Designing an antibody against the parkin ubiquitin-like domain

Our target is the ubiquitin-like domain of the mouse E3 ubiquitin-protein ligase parkin: MIVFVRFNSSYGFPVEVDSDTSILQLKEVVAKRQGVPADQLRVIFAGKELPNHLTVQNCDLEQQSIVHIVQRPRRR

We start from this antibody Fv, numbered sequentially along each chain: VH: QVQLQQSGPRLVRPSQTLSLTCAISGDSINKKYREWSWIRQSPSRGLEWLGRTFYFKTWLNYYAVSVKSRITVNPDTSRNQFTLQLNSVTPEDTALYYCARRPNGEGFPAHFEYWGQGTLVTVSS VL: QSALTQPASVSGSPGQSITISCTGTSSDVGGYLGVSWYQQHPDKAPKVLLYDDSKRPSGVSSRFSGSKSGNTASLTISGLQAEDQADYHCSSDANFLTWVFGGGTKLTVL

Here is the predicted structure of the unmutated complex.
Amino acid sequence: MIVFVRFNSSYGFPVEVDSDTSILQLKEVVAKRQGVPADQLRVIFAGKELPNHLTVQNCDLEQQSIVHIVQRPRRR
Amino acid sequence: QVQLQQSGPRLVRPSQTLSLTCAISGDSINKKYREWSWIRQSPSRGLEWLGRTFYFKTWLNYYAVSVKSRITVNPDTSRNQFTLQLNSVTPEDTALYYCARRPNGEGFPAHFEYWGQGTLVTVSS
Amino acid sequence: QSALTQPASVSGSPGQSITISCTGTSSDVGGYLGVSWYQQHPDKAPKVLLYDDSKRPSGVSSRFSGSKSGNTASLTISGLQAEDQADYHCSSDANFLTWVFGGGTKLTVL
Repeated sequence: MIVFVRFNSSYGFPVEVDSDTSILQLKEVVAKRQGVPADQLRVIFAGKELPNHLTVQNCDLEQQSIVHIVQRPRRR
Repeated sequence: QVQLQQSGPRLVRPSQTLSLTCAISGDSINKKYREWSWIRQSPSRGLEWLGRTFYFKTWLNYYAVSVKSRITVNPDTSRNQFTLQLNSVTPEDTALYYCARRPNGEGFPAHFEYWGQGTLVTVSS
Repeated sequence: QSALTQPASVSGSPGQSITISCTGTSSDVGGYLGVSWYQQHPDKAPKVLLYDDSKRPSGVSSRFSGSKSGNTASLTISGLQAEDQADYHCSSDANFLTWVFGGGTKLTVL
């Protein structure tokens, strides 16, 4: 299925995912694309942050769903 | 240079189907990160976005809630064009219809940069 | 209902500056995506003047400028010319998948 990822609010891009794709795997795709660490990314859908272990099937993502990804530096 | 050329009938009877075509030159309909939209304009409602088709690995269609039950946007890669089909029209569908392209991808601004010339469609008996 | 609010008309004299407002909500104009502005002369298709609130495409005069504060975007036309007499439309992406337009503003150059 295709979902849209919004990063830096002025645009979004399509990403292909499967029903068993995890939120962590989605973060890794976006992290590689944006040149940022995956552990600094937070995935927001329907006003809620999605934890890394959930899959597309488990978090009600559908064809053309929009997810927001924000970058937050780790606390180190 | 990208150009969008519209064609289709200007008079449609109530309850019939409105069909319009948008032919593309200077671009290809199935290139990534391009949204192909239909927008209409009337004195009472102004500009109204109706829907689009978008290619990314497959064709992705999305429609405005107000017309979702009646609209279809169909790409045709062999003719490098896309069509609007609006079913069960009423006089309230009388408008100037435009096709338009916008980018939909990373690093591209989200605005309608190319427009067709417009087709005035009258729905009356 | 999802239309953005613009004044129905504005007027100005040659050489003056005028401003056209576009008011929406925190979910569109005040949201994450930028506002675009379109100029439309009679019997012509709209033409983009500004995108991302204030950016000009190549070939658009610097007399056109834009800004946004809260849920209100503004288009300013400086050094008004007779050719600026047209309809002006704002638009915003409500959720990336759908688009909303303002009701349009008719600019008259006196």

Every structure and binding outcome here is computed rather than measured.

We begin with heavy-chain Arg52Ser and light-chain Phe96Thr, a variant predicted to bind far more weakly than the starting design, our template. In the template, Arg52 hydrogen-bonds to parkin's Gln64, and Phe96 rests against parkin's Phe4 and Gly12. The smaller side chains may reach neither site, but the variant cannot be placed reliably, and we cannot separate the two effects.

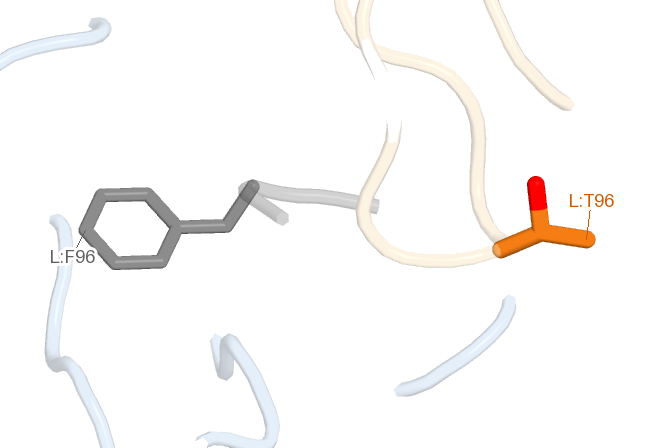
Light-chain Phe96Thr, old binder overlaid on the new pose, shows the old side chain in gray and the new in orange, with no parkin residue (otherwise blue) close enough to draw. Only one of the repeated predictions is pictured each time, with dashes for its possible hydrogen bonds; the description keeps to bonds found in a majority of the models.

Next come heavy-chain Leu60Phe and light-chain Leu97Phe, predicted to bind far more loosely than the template. Leu60 fits against parkin's Ile2 and Gln64, and Leu97 against its Phe4 and Ile66. With the rings in place, no dependable complex emerges, perhaps because one or both sites lack room.

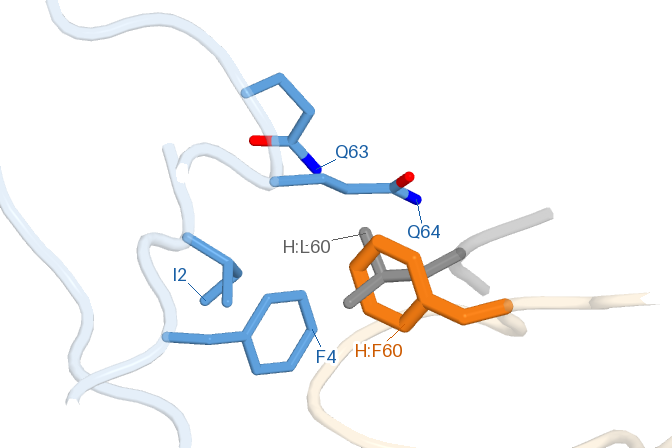
Heavy-chain Leu60Phe is shown with parkin's Ile2, Phe4, Gln63 and Gln64.

Grafting heavy-chain Gly107Tyr and light-chain Asn95Ile onto the template leaves its predicted grip about the same. Unlike the glycine, Tyr107 lies against parkin's Tyr11 and Gly12, while position 95 stays peripheral. However, heavy-chain Glu106 loses its salt bridge to parkin's Arg33, so gains and losses may cancel. We keep the template.

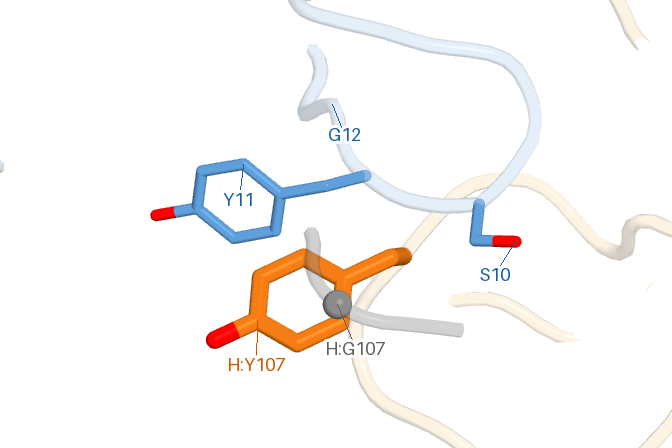
Heavy-chain Gly107Tyr, old binder overlaid on the new pose, appears beside parkin's Ser10, Tyr11 and Gly12.

The variant with heavy-chain Arg52Phe and light-chain Phe96Tyr is predicted to be a far weaker binder. Phenylalanine cannot replace Arg52's hydrogen bond to parkin's Gln64, and tyrosine adds a hydroxyl to a ring that sat against parkin's Phe4 and Gly12. Either could matter, but the pose is too uncertain to tell.

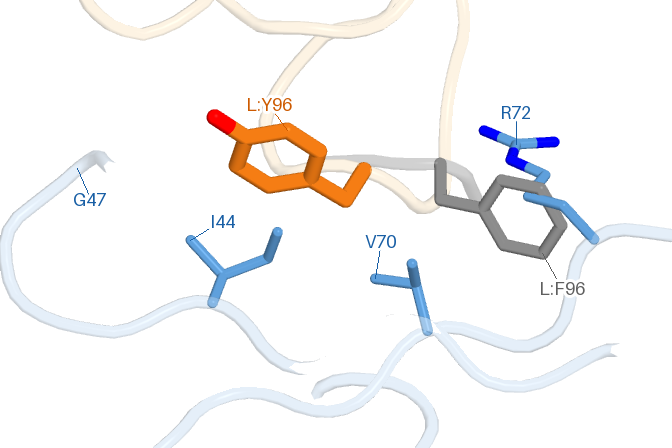
Light-chain Phe96Tyr, old binder overlaid on the new pose, appears with parkin's Ile44, Gly47, Val70 and Arg72.

Now consider heavy-chain Phe108Ile and Pro109Glu with light-chain Leu97His, predicted to bind more tightly than the template. His97 keeps leucine's contacts with parkin's Phe4 and Ile66, and its polar ring adds a hydrogen bond to the backbone of parkin's Gln64. In CDR-H3, Ile108 and Glu109 make little contact, though neighboring Ala110 now meets parkin's Tyr11. The hydrogen bond is a plausible contributor, but the substitutions arrive together, and all three enter the template.

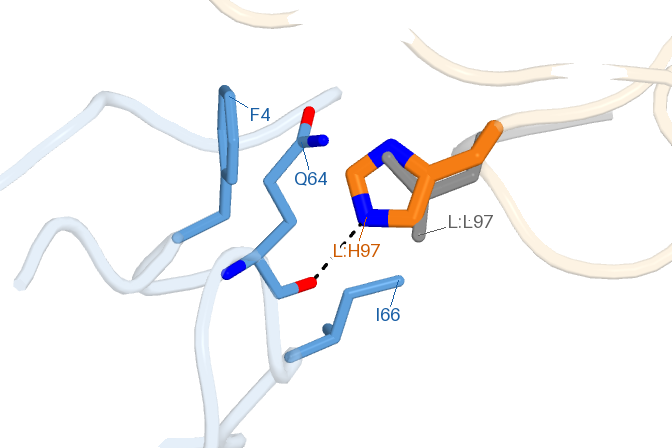
Light-chain Leu97His is shown with parkin's Phe4, Gln64 and Ile66.

Grafting light-chain Leu33Gly and His97Ile onto this new template loosens its predicted grip. Glycine gives up leucine's packing against parkin's Arg6 and Tyr11. Isoleucine still covers parkin's Phe4 and Ile66 but cannot hydrogen-bond to the Gln64 backbone. Either loss could be responsible.

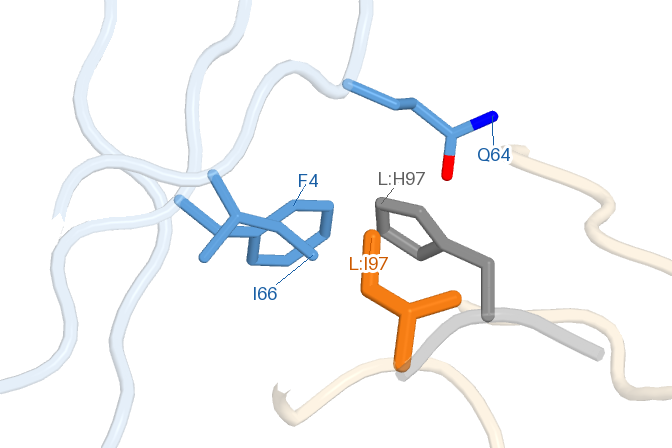
Light-chain His97Ile is shown with parkin's Phe4, Gln64 and Ile66.

The variant with heavy-chain Glu35Gln and Glu106Asp plus light-chain Asn95Asp is predicted to bind much like the template, which stays. The shorter Asp106 trades a salt bridge with parkin's Arg33 for hydrogen bonds to its Tyr11 and Arg33, and heavy-chain Ile108 reaches its Phe4 and Gly12. Heavy-chain Ala110 and light-chain Leu33 both let go of Tyr11, possibly offsetting this. Positions 35 and 95 make little or no contact.

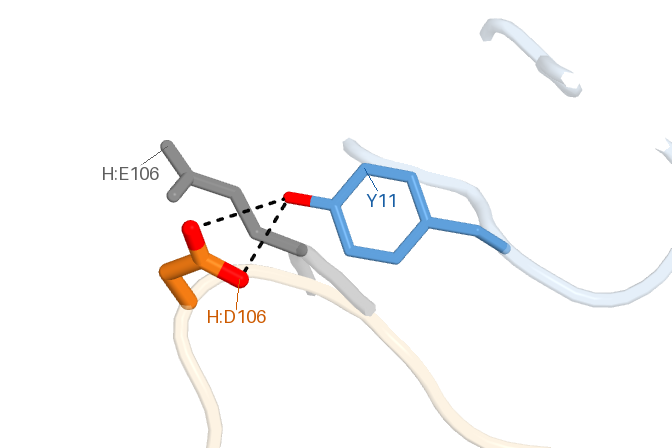
Heavy-chain Glu106Asp, old binder overlaid on the new pose, appears beside parkin's Tyr11.

Next are heavy-chain Ile108Leu and Ala110Pro with light-chain Leu33Asp, probably indistinguishable from the template in predicted binding. Asp33 turns packing against parkin's Arg6 into a salt bridge, Leu108 gains a backbone hydrogen bond to parkin's Tyr11, and Pro110 keeps alanine's contact there. The new polar bonds may only repay the cost of shedding water. We carry none of these forward.

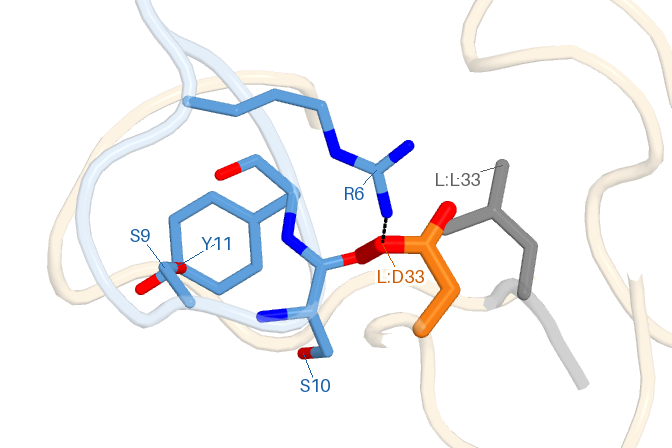
Light-chain Leu33Asp is shown with parkin's Arg6, Ser9, Ser10 and Tyr11.

Adding heavy-chain Lys57His and Arg102Val with light-chain Tyr32Asp greatly loosens the template's predicted grip. Lys57 forms a salt bridge with parkin's Glu16, which a shorter, mostly neutral histidine is unlikely to sustain. Arg102 and Tyr32 only graze parkin, so we might suspect the lysine's loss, but there is no trustworthy complex to check.

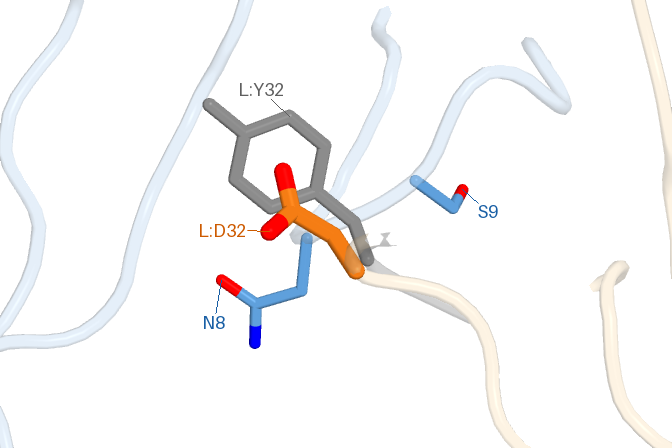
Light-chain Tyr32Asp, old binder overlaid on the new pose, appears with parkin's Asn8 and Ser9.

The variant with heavy-chain Thr58Gln and light-chain Thr98Ile is predicted to be a stronger binder. Neither threonine holds a lasting contact, but the longer glutamine reaches from CDR-H2 to parkin's Ile2 and hydrogen-bonds to its Gln63. Ile98 stays off the target and may act indirectly, since nearby light-chain Phe96 settles back against parkin's Phe4 and Gly12. Both substitutions join the template.

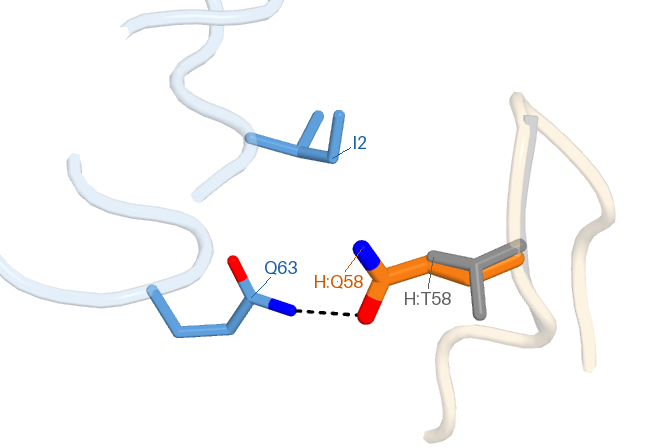
Heavy-chain Thr58Gln is shown with parkin's Ile2 and Gln63.

This round brings heavy-chain Lys31Ser and Glu106Asp with light-chain Asn95Asp, predicted to bind slightly more loosely than the template. Here Asp106 loses the salt bridge and merely brushes parkin's Arg33, which may explain the dip despite new heavy-chain hydrogen bonds to parkin's Tyr11. Position 31 remains out of contact and position 95 marginal.

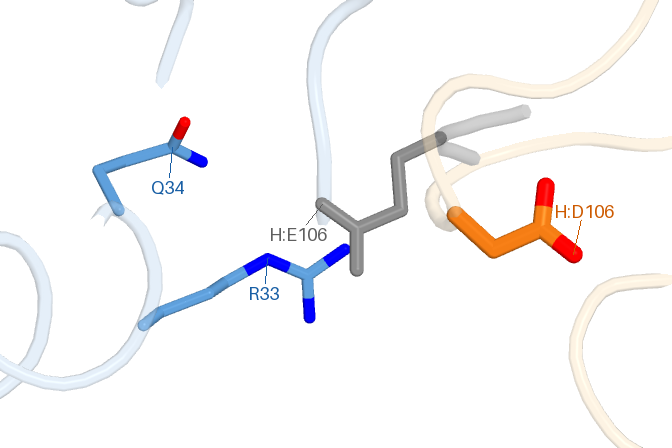
Heavy-chain Glu106Asp is shown with parkin's Arg33 and Gln34.

Grafting heavy-chain Pro103Gly and Glu106Asp onto the template improves its predicted grip. Asp106 exchanges the salt bridge for backbone hydrogen bonds with parkin's Tyr11 and Arg33. Heavy-chain Ile108 meets parkin's Phe4 and pairs backbone to backbone with its Gly12, while heavy-chain Gln58 loses its hydrogen bond. We saw similar CDR-H3 contacts earlier without a gain, so perhaps glycine, itself out of contact, lets the loop adopt this shape with less strain. We keep both.

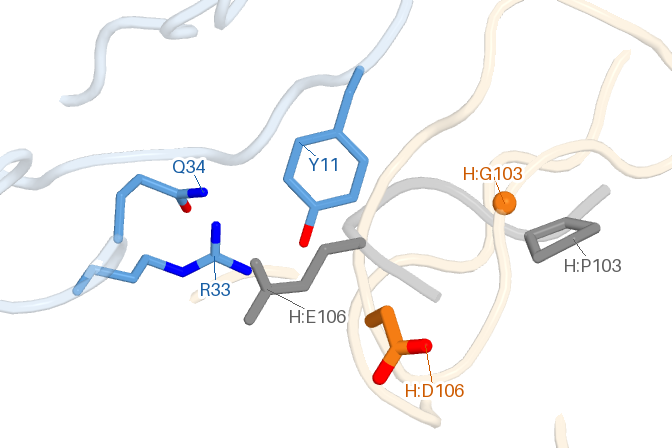
Heavy-chain Glu106Asp and Pro103Gly are shown with parkin's Tyr11, Arg33 and Gln34.

The variant with heavy-chain Arg102Asn and Glu113Leu plus light-chain Asn95Asp is predicted to bind more strongly, and becomes the template. Arg102 sat close to parkin's Arg6, so neutral asparagine plausibly relieves repulsion between positive charges. Leu113 stays off the target and Asp95 only skims parkin's His68, while heavy-chain Ile108 gains parkin's Phe13 and light-chain Tyr32 its Val70. The credit belongs to the set.

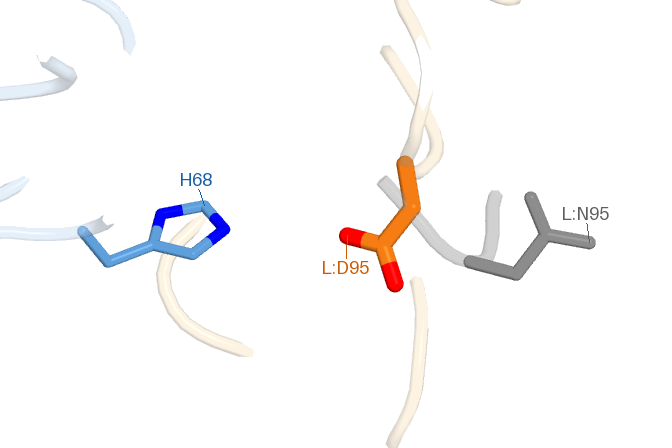
Light-chain Asn95Asp is shown with parkin's His68.

Now take heavy-chain Leu60Gly and Asp106Leu, predicted to bind far more loosely than the template. Glycine removes a side chain nestled among parkin's Ile2, Phe4 and Gln64, and leucine may disturb the loop where Asp106 makes a backbone hydrogen bond with parkin's Tyr11. No convincing binding mode remains to distinguish these explanations.

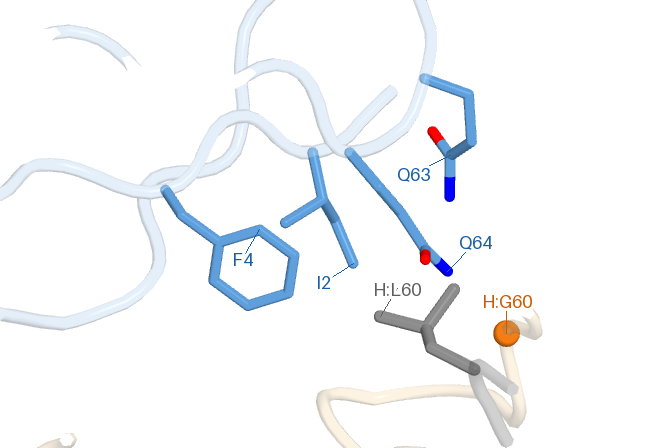
Heavy-chain Leu60Gly is shown with parkin's Ile2, Phe4, Gln63 and Gln64.

Our best design therefore carries heavy-chain Thr58Gln, Arg102Asn, Pro103Gly, Glu106Asp, Phe108Ile, Pro109Glu and Glu113Leu, with light-chain Asn95Asp, Leu97His and Thr98Ile. It is predicted to bind far better than the start, through a confidently modelled interface.

Here is its sequence: VH: QVQLQQSGPRLVRPSQTLSLTCAISGDSINKKYREWSWIRQSPSRGLEWLGRTFYFKQWLNYYAVSVKSRITVNPDTSRNQFTLQLNSVTPEDTALYYCARNGNGDGIEAHFLYWGQGTLVTVSS VL: QSALTQPASVSGSPGQSITISCTGTSSDVGGYLGVSWYQQHPDKAPKVLLYDDSKRPSGVSSRFSGSKSGNTASLTISGLQAEDQADYHCSSDADFHIWVFGGGTKLTVL

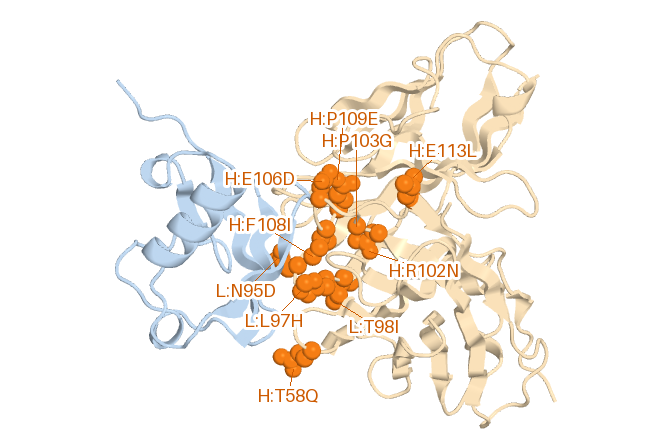
The whole final complex shows parkin in pale blue, the antibody in pale orange and side chains that differ from the start as orange spheres.

So what does this target want? The predictions favor hydrophobic cover for parkin's strand residues Ile2, Phe4 and Pro14, supplied by heavy-chain Tyr33, Phe54, Phe56, Leu60 and Ile108. They favor hydrogen bonds to parkin's Gln64 from heavy-chain Arg52 and Asn61 and light-chain His97, and a CDR-H3 able to form backbone bonds at parkin's Tyr11 and Gly12. They also favor complementary charges, with heavy-chain Lys57 facing parkin's Glu16 and light-chain Asp93 facing its Arg6.

Because substitutions always come in groups, the warnings are tentative. The predictions argue against positive charge near parkin's Arg6, against a ring or a glycine at heavy-chain 60, and against combinations that give up heavy-chain Arg52 or Lys57, or light-chain Phe96 or His97.